# Fitting a nanobody to Holliday junction resolvase

This site on Holliday junction resolvase mixes oily side chains with charged groups and exposed backbone. A binder must cover nonpolar surface while compensating any polar group it takes away from water. All structures and binding outcomes here are computed, and none has been tested by experiment.

Target: MMAWRKQVTDYVKNNYDGPYFDDSIKNDVTFYLKAPKLMSKKPSERARDKTKQKYQDYINERLYVPNKPDLDNLEKALYDSISKAEIVWIDDNIIVEHTTRKIYSPNPRIEVEIKEL

Starting nanobody: EVQLVESGGGVVQPGGSLRLSCAASGFTLGRYNMYWYRQAAGIERELIASIRGDGSTKYVDSVKGRFTISRDNSENTMYLQMNSLRAEDTGLYYCASPVGFSIPTGPPLLYWGQGTLVTVSS

Predicted starting complex, target first:
């Protein structure tokens, strides 16, 4: 099933307004993923302080996702989808440095930062 | 290192004109879509003008017809010519360049200059 990949490719084609990169670049990528229902539920006033703090950390996008989906699979799918848009970079082999993370968020999205080296 | 440095701000009477400059270093300005933003006190920065790599321009309605964005690629510099200035144009003016993007739609990820202050007062 290729629907997610096509959605990313089409989104990039319609919305990307940055340069076309043709030499060494550094990527910084954050996958903001939907949290489980239990995590996203606002705790009561009577909840333990640790529970309230964890909810606040979730709202502030500080909680890493230590489970599926695999970060390397997400990153590969993203780069393939961006490459297929043909307007961001000549080839993803010019990515010579990268940092990637996955974080729980009330606002699921992917943020991609690209810097020339 | 990427740097954007705005200049040309100052104090001007209503109806007057100013020309802002945005000098870029560390990248080729003409390859990028470039933006002017402004920020009045107590308000979020707002996009007011853009120039694309192909030279096409866009403006918000409040400045359309009064402001002109342009660039000089040989000087690696972008300009904002501001005519018929009004009190509501007072604010800190920033140039910006994209660093990345968000999927789906979200705020642009931008490099920012330090800003240049424009004060329109009688």
């Amino acid at each position: 099933m290729m629907a997610w990949r096509k959605q990313v490719t089409d989104y990039v084609k319609n919305n990307y307004d940055g340069p076309y990169f043709d030499d060494s670049i550094k990527n910084d990528v954050t996958f903001y993923l939907k949290a489980p229902k239990l995590m996203s539920k606002k705790p009561s006033e009577r909840a333990r302080d640790k529970t309230k703090q964890k909810y606040q950390d979730y709202i502030n996008e500080r909680l890493y996702v230590p489970n599926k989906p695999d970060l390397d699979n997400l990153e590969k799918a993203l780069y393939d989808s961006i490459s297929k848009a043909e307007i961001v970079w000549i080839d993803d082999n010019i990515i010579v440095e990268h940092t990637t993370r996955k974080i729980y968020s009330p606002n699921p999205r992917i943020e991609v930062e690209i810097k020339e080296l | 290192e990427v740097q954007l440095v705005e200049s040309g701000g100052g104090v001007v009477q209503p109806g007057g004109s100013l020309r802002l400059s945005c000098a870029a270093s560390g990248f080729t300005l003409g390859r990028y879509n470039m933006y002017w933003y402004r920020q009045a006190a107590g308000i979020e920065r707002e996009l007011i003008a853009s120039i694309r790599g192909d030279g096409s321009t866009k403006y918000v309605d409040s400045v359309k017809g009064r402001f002109t964005i342009s660039r000089d690629n040989s000087e690696n510099t972008m300009y904002l010519q501001m005519n018929s200035l009004r009190a509501e144009d007072t604010g800190l003016y920033y140039c910006a360049s994209p660093v990345g993007f968000s999927i789906p739609t979200g705020p642009p990820l931008l490099y920012w200059g330090q800003g240049t202050l424009v004060t329109v007062s009688s």

Numbering is sequential along each chain, and residues belong to the binder unless marked as the target's. Each variant is made from and compared with the incumbent, the best design so far.

## The CDR1 and CDR3 binding loops

Q: Is Y32→L with P104→N predicted to improve on the starting design?

A: No, it is a step backward. Originally, Y32 rests on target P19 and hydrogen-bonds to target E116, while P104 meets target R109. The variant has no reliable pose, and neither edit can be singled out.

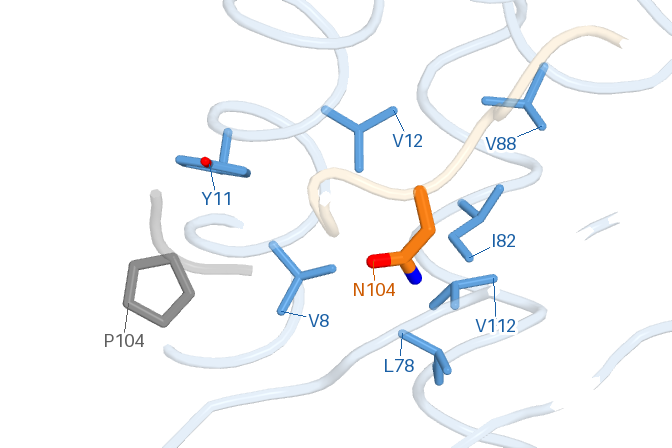
P104→N is overlaid on the earlier pose near target V8, Y11 and V12, with the old side chain gray, the new one orange and target residues blue. These views use one predicted model apiece and draw its polar contacts as dashes; only those that persist from model to model count as bonds in the text.

Q: True or false: Y32→M alone changes predicted binding very little.

A: False; it deteriorates, and the binder's placement becomes uncertain. Methionine may be a poor substitute for a flat ring against target P19.

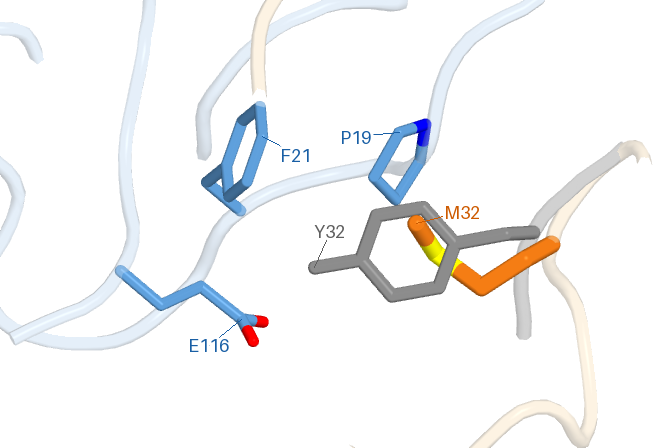
Y32→M is overlaid on the earlier pose beside target P19, F21 and E116.

Q: How does N33→Y with F101→W change predicted affinity?

A: It probably lowers it. N33 bonds to the backbone of target D17, and F101 nestles among target Y16, I82 and V112. Either larger replacement could crowd its site, but no dependable pose shows this.

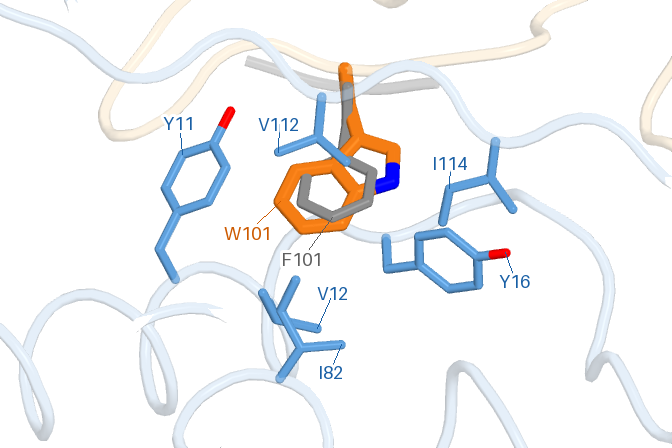
F101→W is shown with target Y16, I82 and V112.

Q: Is R31→M with P104→G predicted to beat the incumbent?

A: Yes, and both edits carry forward. Position 31 trades salt bridges with target D22 and E116, and a hydrogen bond to target Y20, for nonpolar contact with target P19. Position 104 leaves target R109 and grazes target Y11. T28 gains a hydrogen bond to target E116, while Y111 loses target K115. Methionine's packing or glycine's flexibility could be responsible.

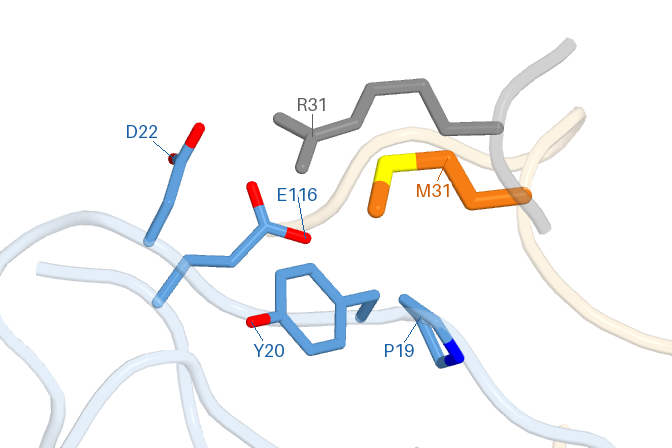
R31→M is shown with target P19, Y20, D22 and E116.

Q: True or false: Y32→W changes modelled binding very little.

A: True, so Y32 stays. Tryptophan keeps target P19 and adds target G18 and F21, but S102 loses its backbone hydrogen bond to target Y11. Given the methionine result, an aromatic ring seems to matter more than its size.

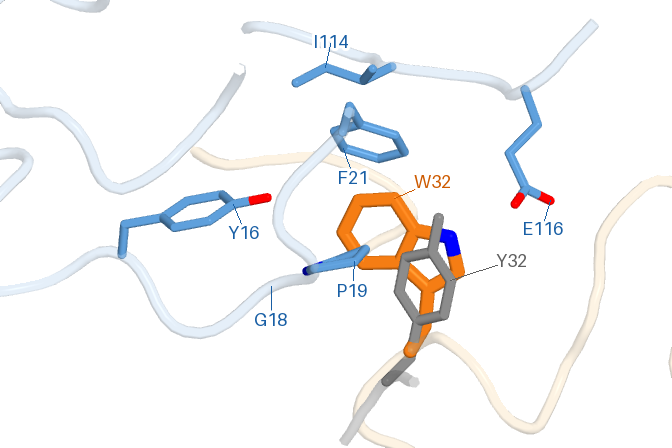
Y32→W appears beside target G18, P19 and F21.

## Along the target's strands and helices

Q: How does L109→P in CDR3 change expected affinity?

A: It probably leaves it unchanged, and L109 stays. Both side chains lie against target E111. New contacts elsewhere with target I114 and K115 may offset losses at target V8 and Y11.

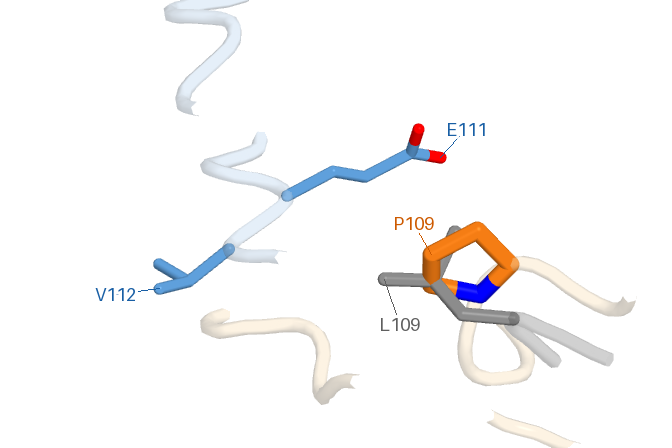
L109→P appears beside target E111 and V112.

Q: Is F101→Y predicted to be an improvement?

A: No, it is a setback, with no trustworthy pose. F101 occupies a largely nonpolar pocket and pairs its backbone with target V112. Tyrosine's added hydroxyl may lack room or a polar partner there.

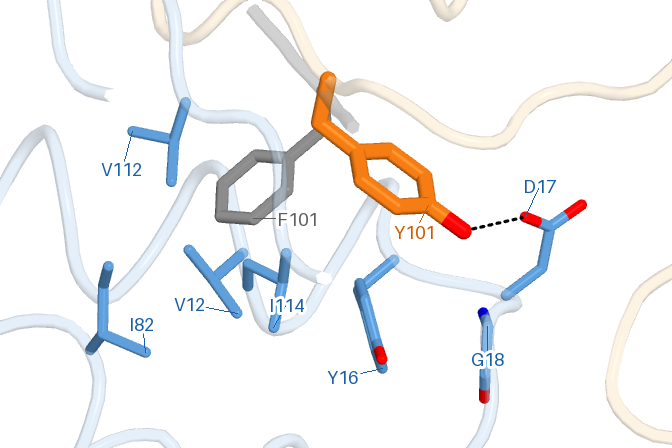
F101→Y is drawn with target Y16, I82 and V112.

Q: True or false: G104→Y with L109→S changes predicted binding very little.

A: False; it deteriorates sharply, leaving no credible pose. The incumbent's G104 only brushes target Y11, and L109 covers target E111. A bulky ring might distort the loop, or serine might cover too little.

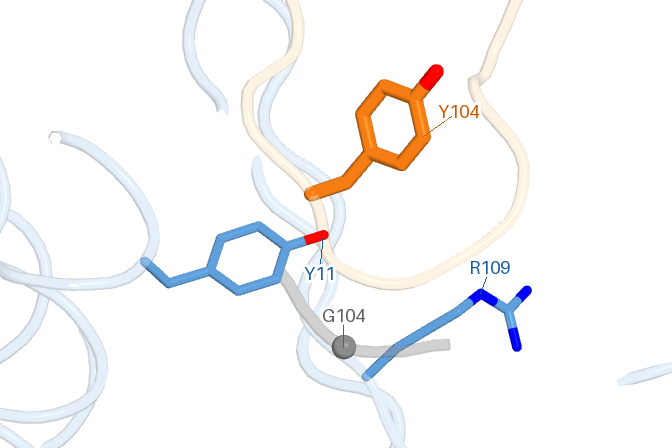
G104→Y is overlaid on the earlier pose near target Y11 and R109.

Q: How does P107→Y in CDR3 change computed affinity?

A: It probably lowers it. A glancing contact with target N107 becomes one with target Y11. I103 exchanges packing against target V8 for target I110, and F101 gains target V12. These shifts do not clearly explain the loss.

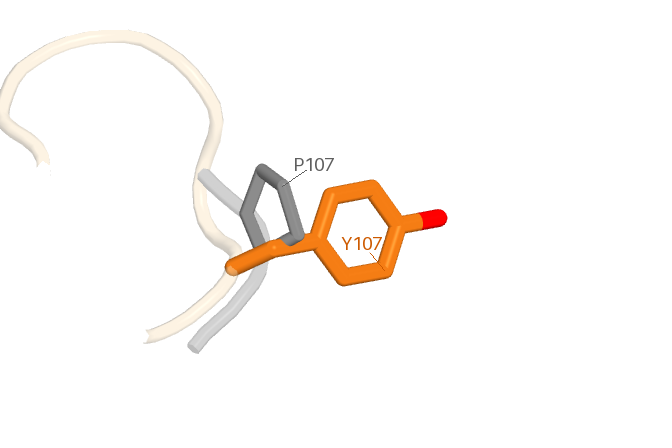
P107→Y is shown with the old binder overlaid on the new pose and no target residue close enough to draw.

Q: Is G30→S with L109→I predicted to improve on the incumbent?

A: No, it is a step backward. Position 30 in CDR1 has no lasting target contact either way, isoleucine still meets target E111, and T105 gains a hydrogen bond to target N107. The contacts leave the decline unexplained.

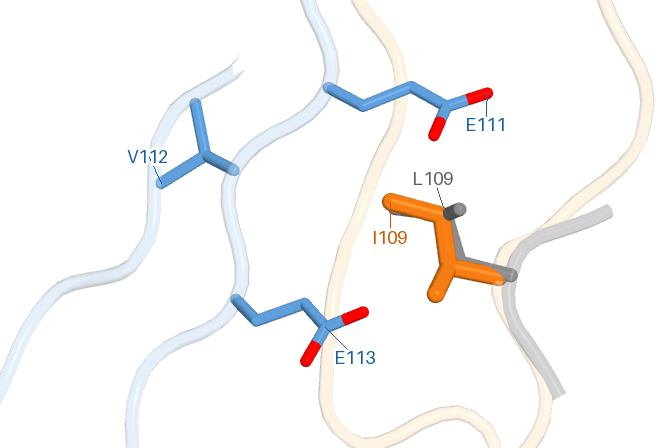
L109→I appears beside target E111, V112 and E113.

## The middle of CDR3

Q: True or false: S102→R with G104→E changes modelled binding very little.

A: False; it deteriorates greatly. In the incumbent, both small residues lie by target Y11, which hydrogen-bonds to the S102 backbone. Long, charged replacements may not fit, though their placement is uncertain.

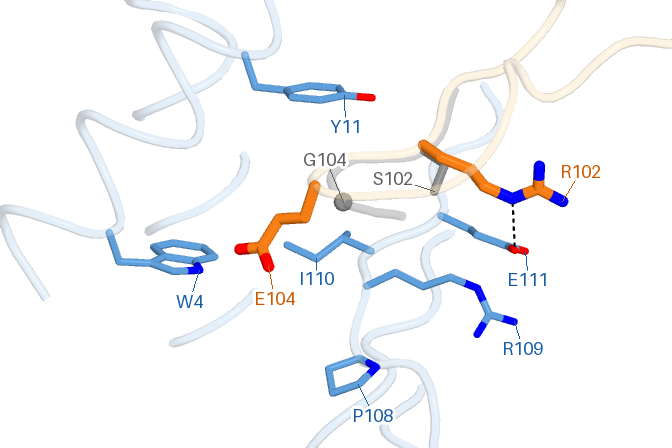
S102→R and G104→E are drawn with target W4, Y11 and R109.

Q: How does G104→E with G106→E change predicted affinity?

A: It probably lowers it a great deal, and no convincing pose emerges. The glycines only skim target Y11, N107 and R109, so their value may lie in letting the loop bend. Two nearby negative charges could also repel each other.

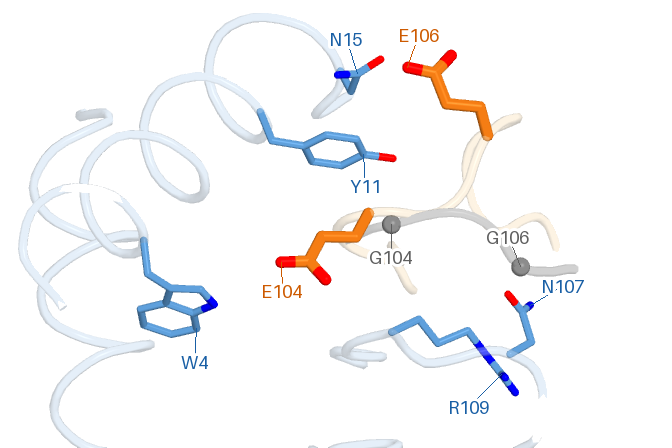
G104→E and G106→E are drawn with target Y11, N107 and R109.

Q: Is S102→G with I103→L predicted to be an improvement?

A: No, it is a large step backward, without a reliable pose. Next to S102's bond to target Y11, I103 fits against target V8, Y11 and V12 and pairs its backbone with target I110. Added flexibility or altered branching could unsettle this arrangement.

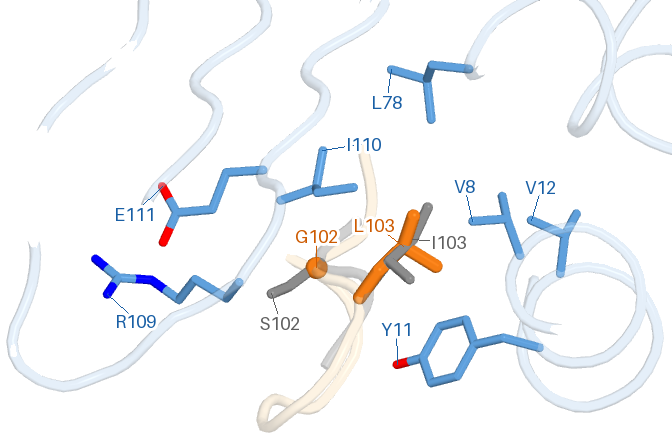
S102→G and I103→L are shown with target V8, Y11, V12 and I110.

Q: True or false: T105→V changes expected binding very little.

A: False; it deteriorates severely, and the pose becomes uncertain. T105 bonds to target N107 through its backbone, which valine could also do. The lost hydroxyl may instead help shape the loop or keep it solvated.

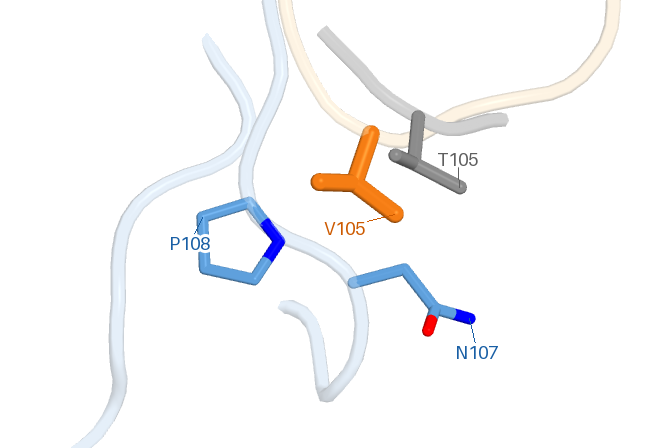
T105→V appears beside target N107 and P108.

## The target's strand edge and neighbouring loop

Q: How does F27→K with G100→Y change computed affinity?

A: It probably lowers it steeply. F27 in CDR1 grazes target E116, while G100 in CDR3 skims target V112, E113 and I114. A ring at 100 could obstruct the neighbouring backbone pairing, but the edits come together and yield no dependable pose.

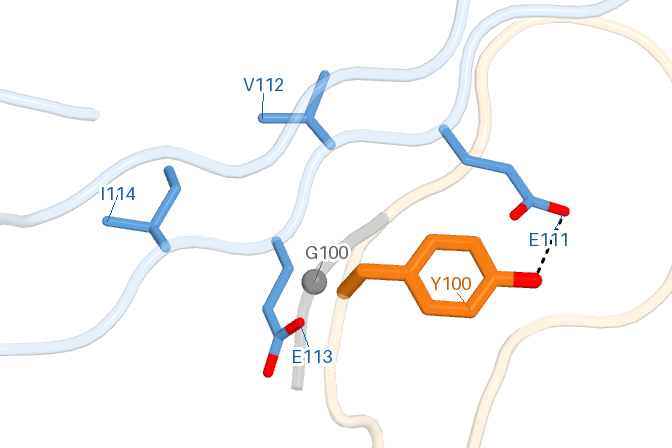
G100→Y is drawn with target V112, E113 and I114.

Q: Is P98→F in CDR3 predicted to beat the incumbent?

A: Yes, and it carries forward. Proline makes no persistent contact, whereas phenylalanine reaches target Y16, G18, P19 and F21. F101 also gains target I114, and Y32 bonds to the backbone of target E116. Covering the loop plausibly outweighs the loss of M31's packing and of hydrogen bonds from T28 and N33.

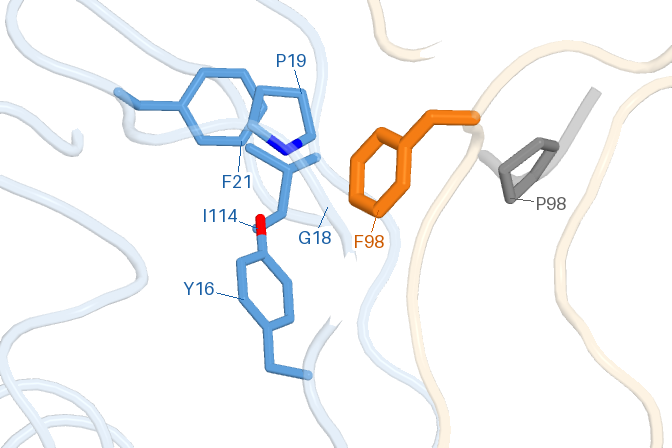
P98→F is shown with target Y16, G18, P19 and F21.

Q: True or false: F27→K with V99→S changes predicted binding very little.

A: False; it improves, and both edits are kept. Position 27, previously without steady contact, now lies against target E116, where a positive charge may help. Position 99 stops packing against target E113 but keeps its backbone bond to target I114, while Y32 loses its bond to target E116. Neither edit earns sole credit, though the result casts suspicion on G100→Y in the earlier pair.

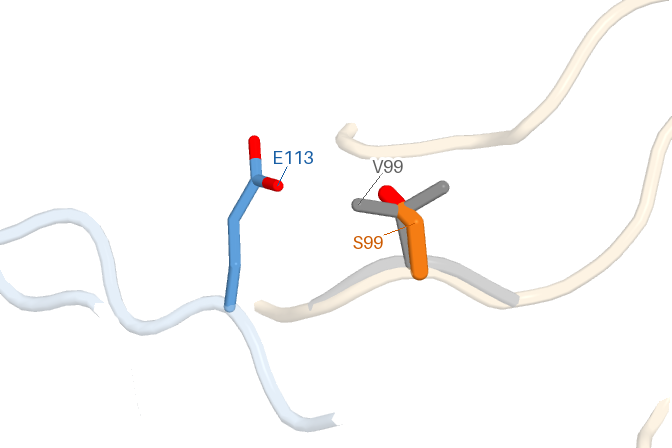
V99→S appears beside target E113.

Q: How does I103→L with L109→H change modelled affinity?

A: It probably lowers it. Leucine keeps the backbone bond to target I110 but swaps target V12 for V8, and F101 loses target I82. Histidine retains target E111 and, like S99, gains a hydrogen bond to target E113. These bonds may not repay the disturbed nonpolar packing.

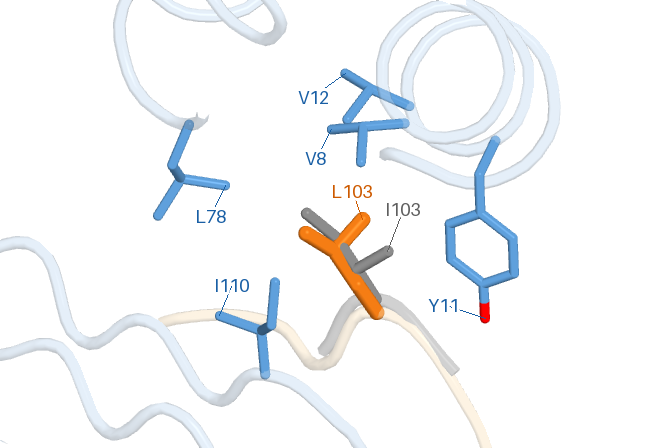
I103→L is drawn with target V8, Y11, V12 and I110.

## The whole interface

The best design carries F27→K, R31→M, P98→F, V99→S and P104→G. It is predicted to bind far better than the start, with moderate confidence in its modelled interface.

Best design: EVQLVESGGGVVQPGGSLRLSCAASGKTLGMYNMYWYRQAAGIERELIASIRGDGSTKYVDSVKGRFTISRDNSENTMYLQMNSLRAEDTGLYYCASFSGFSIGTGPPLLYWGQGTLVTVSS

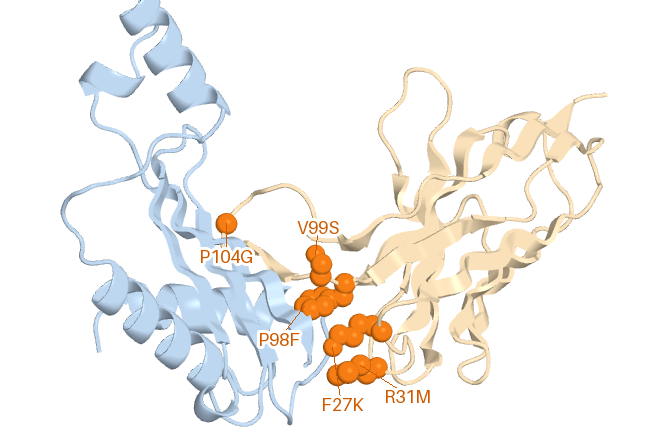
The final complex shows the target in pale blue and the binder in pale orange, with side chains that differ from the start as orange spheres.

The predictions favor a CDR3 whose backbone at 99, 101 and 103 pairs with target I114, V112 and I110, with phenylalanine at 101 and isoleucine at 103 reaching the helices. Around target P19, they favor aromatic rings at 32 and 98, accompanied by M31. Polar partners complete the interface: N33 and R52 meet target D17, K27 meets target E116, and E1 meets target K115.

They also favor keeping T105, P107 and small residues at 100, 102, 104 and 106, although the evidence for those small residues comes only from paired edits. Leucine or proline serves at 109. The changes to avoid, on these predictions, are removing the ring at 32, adding a hydroxyl at 101, and putting bulk or charge into the middle of CDR3.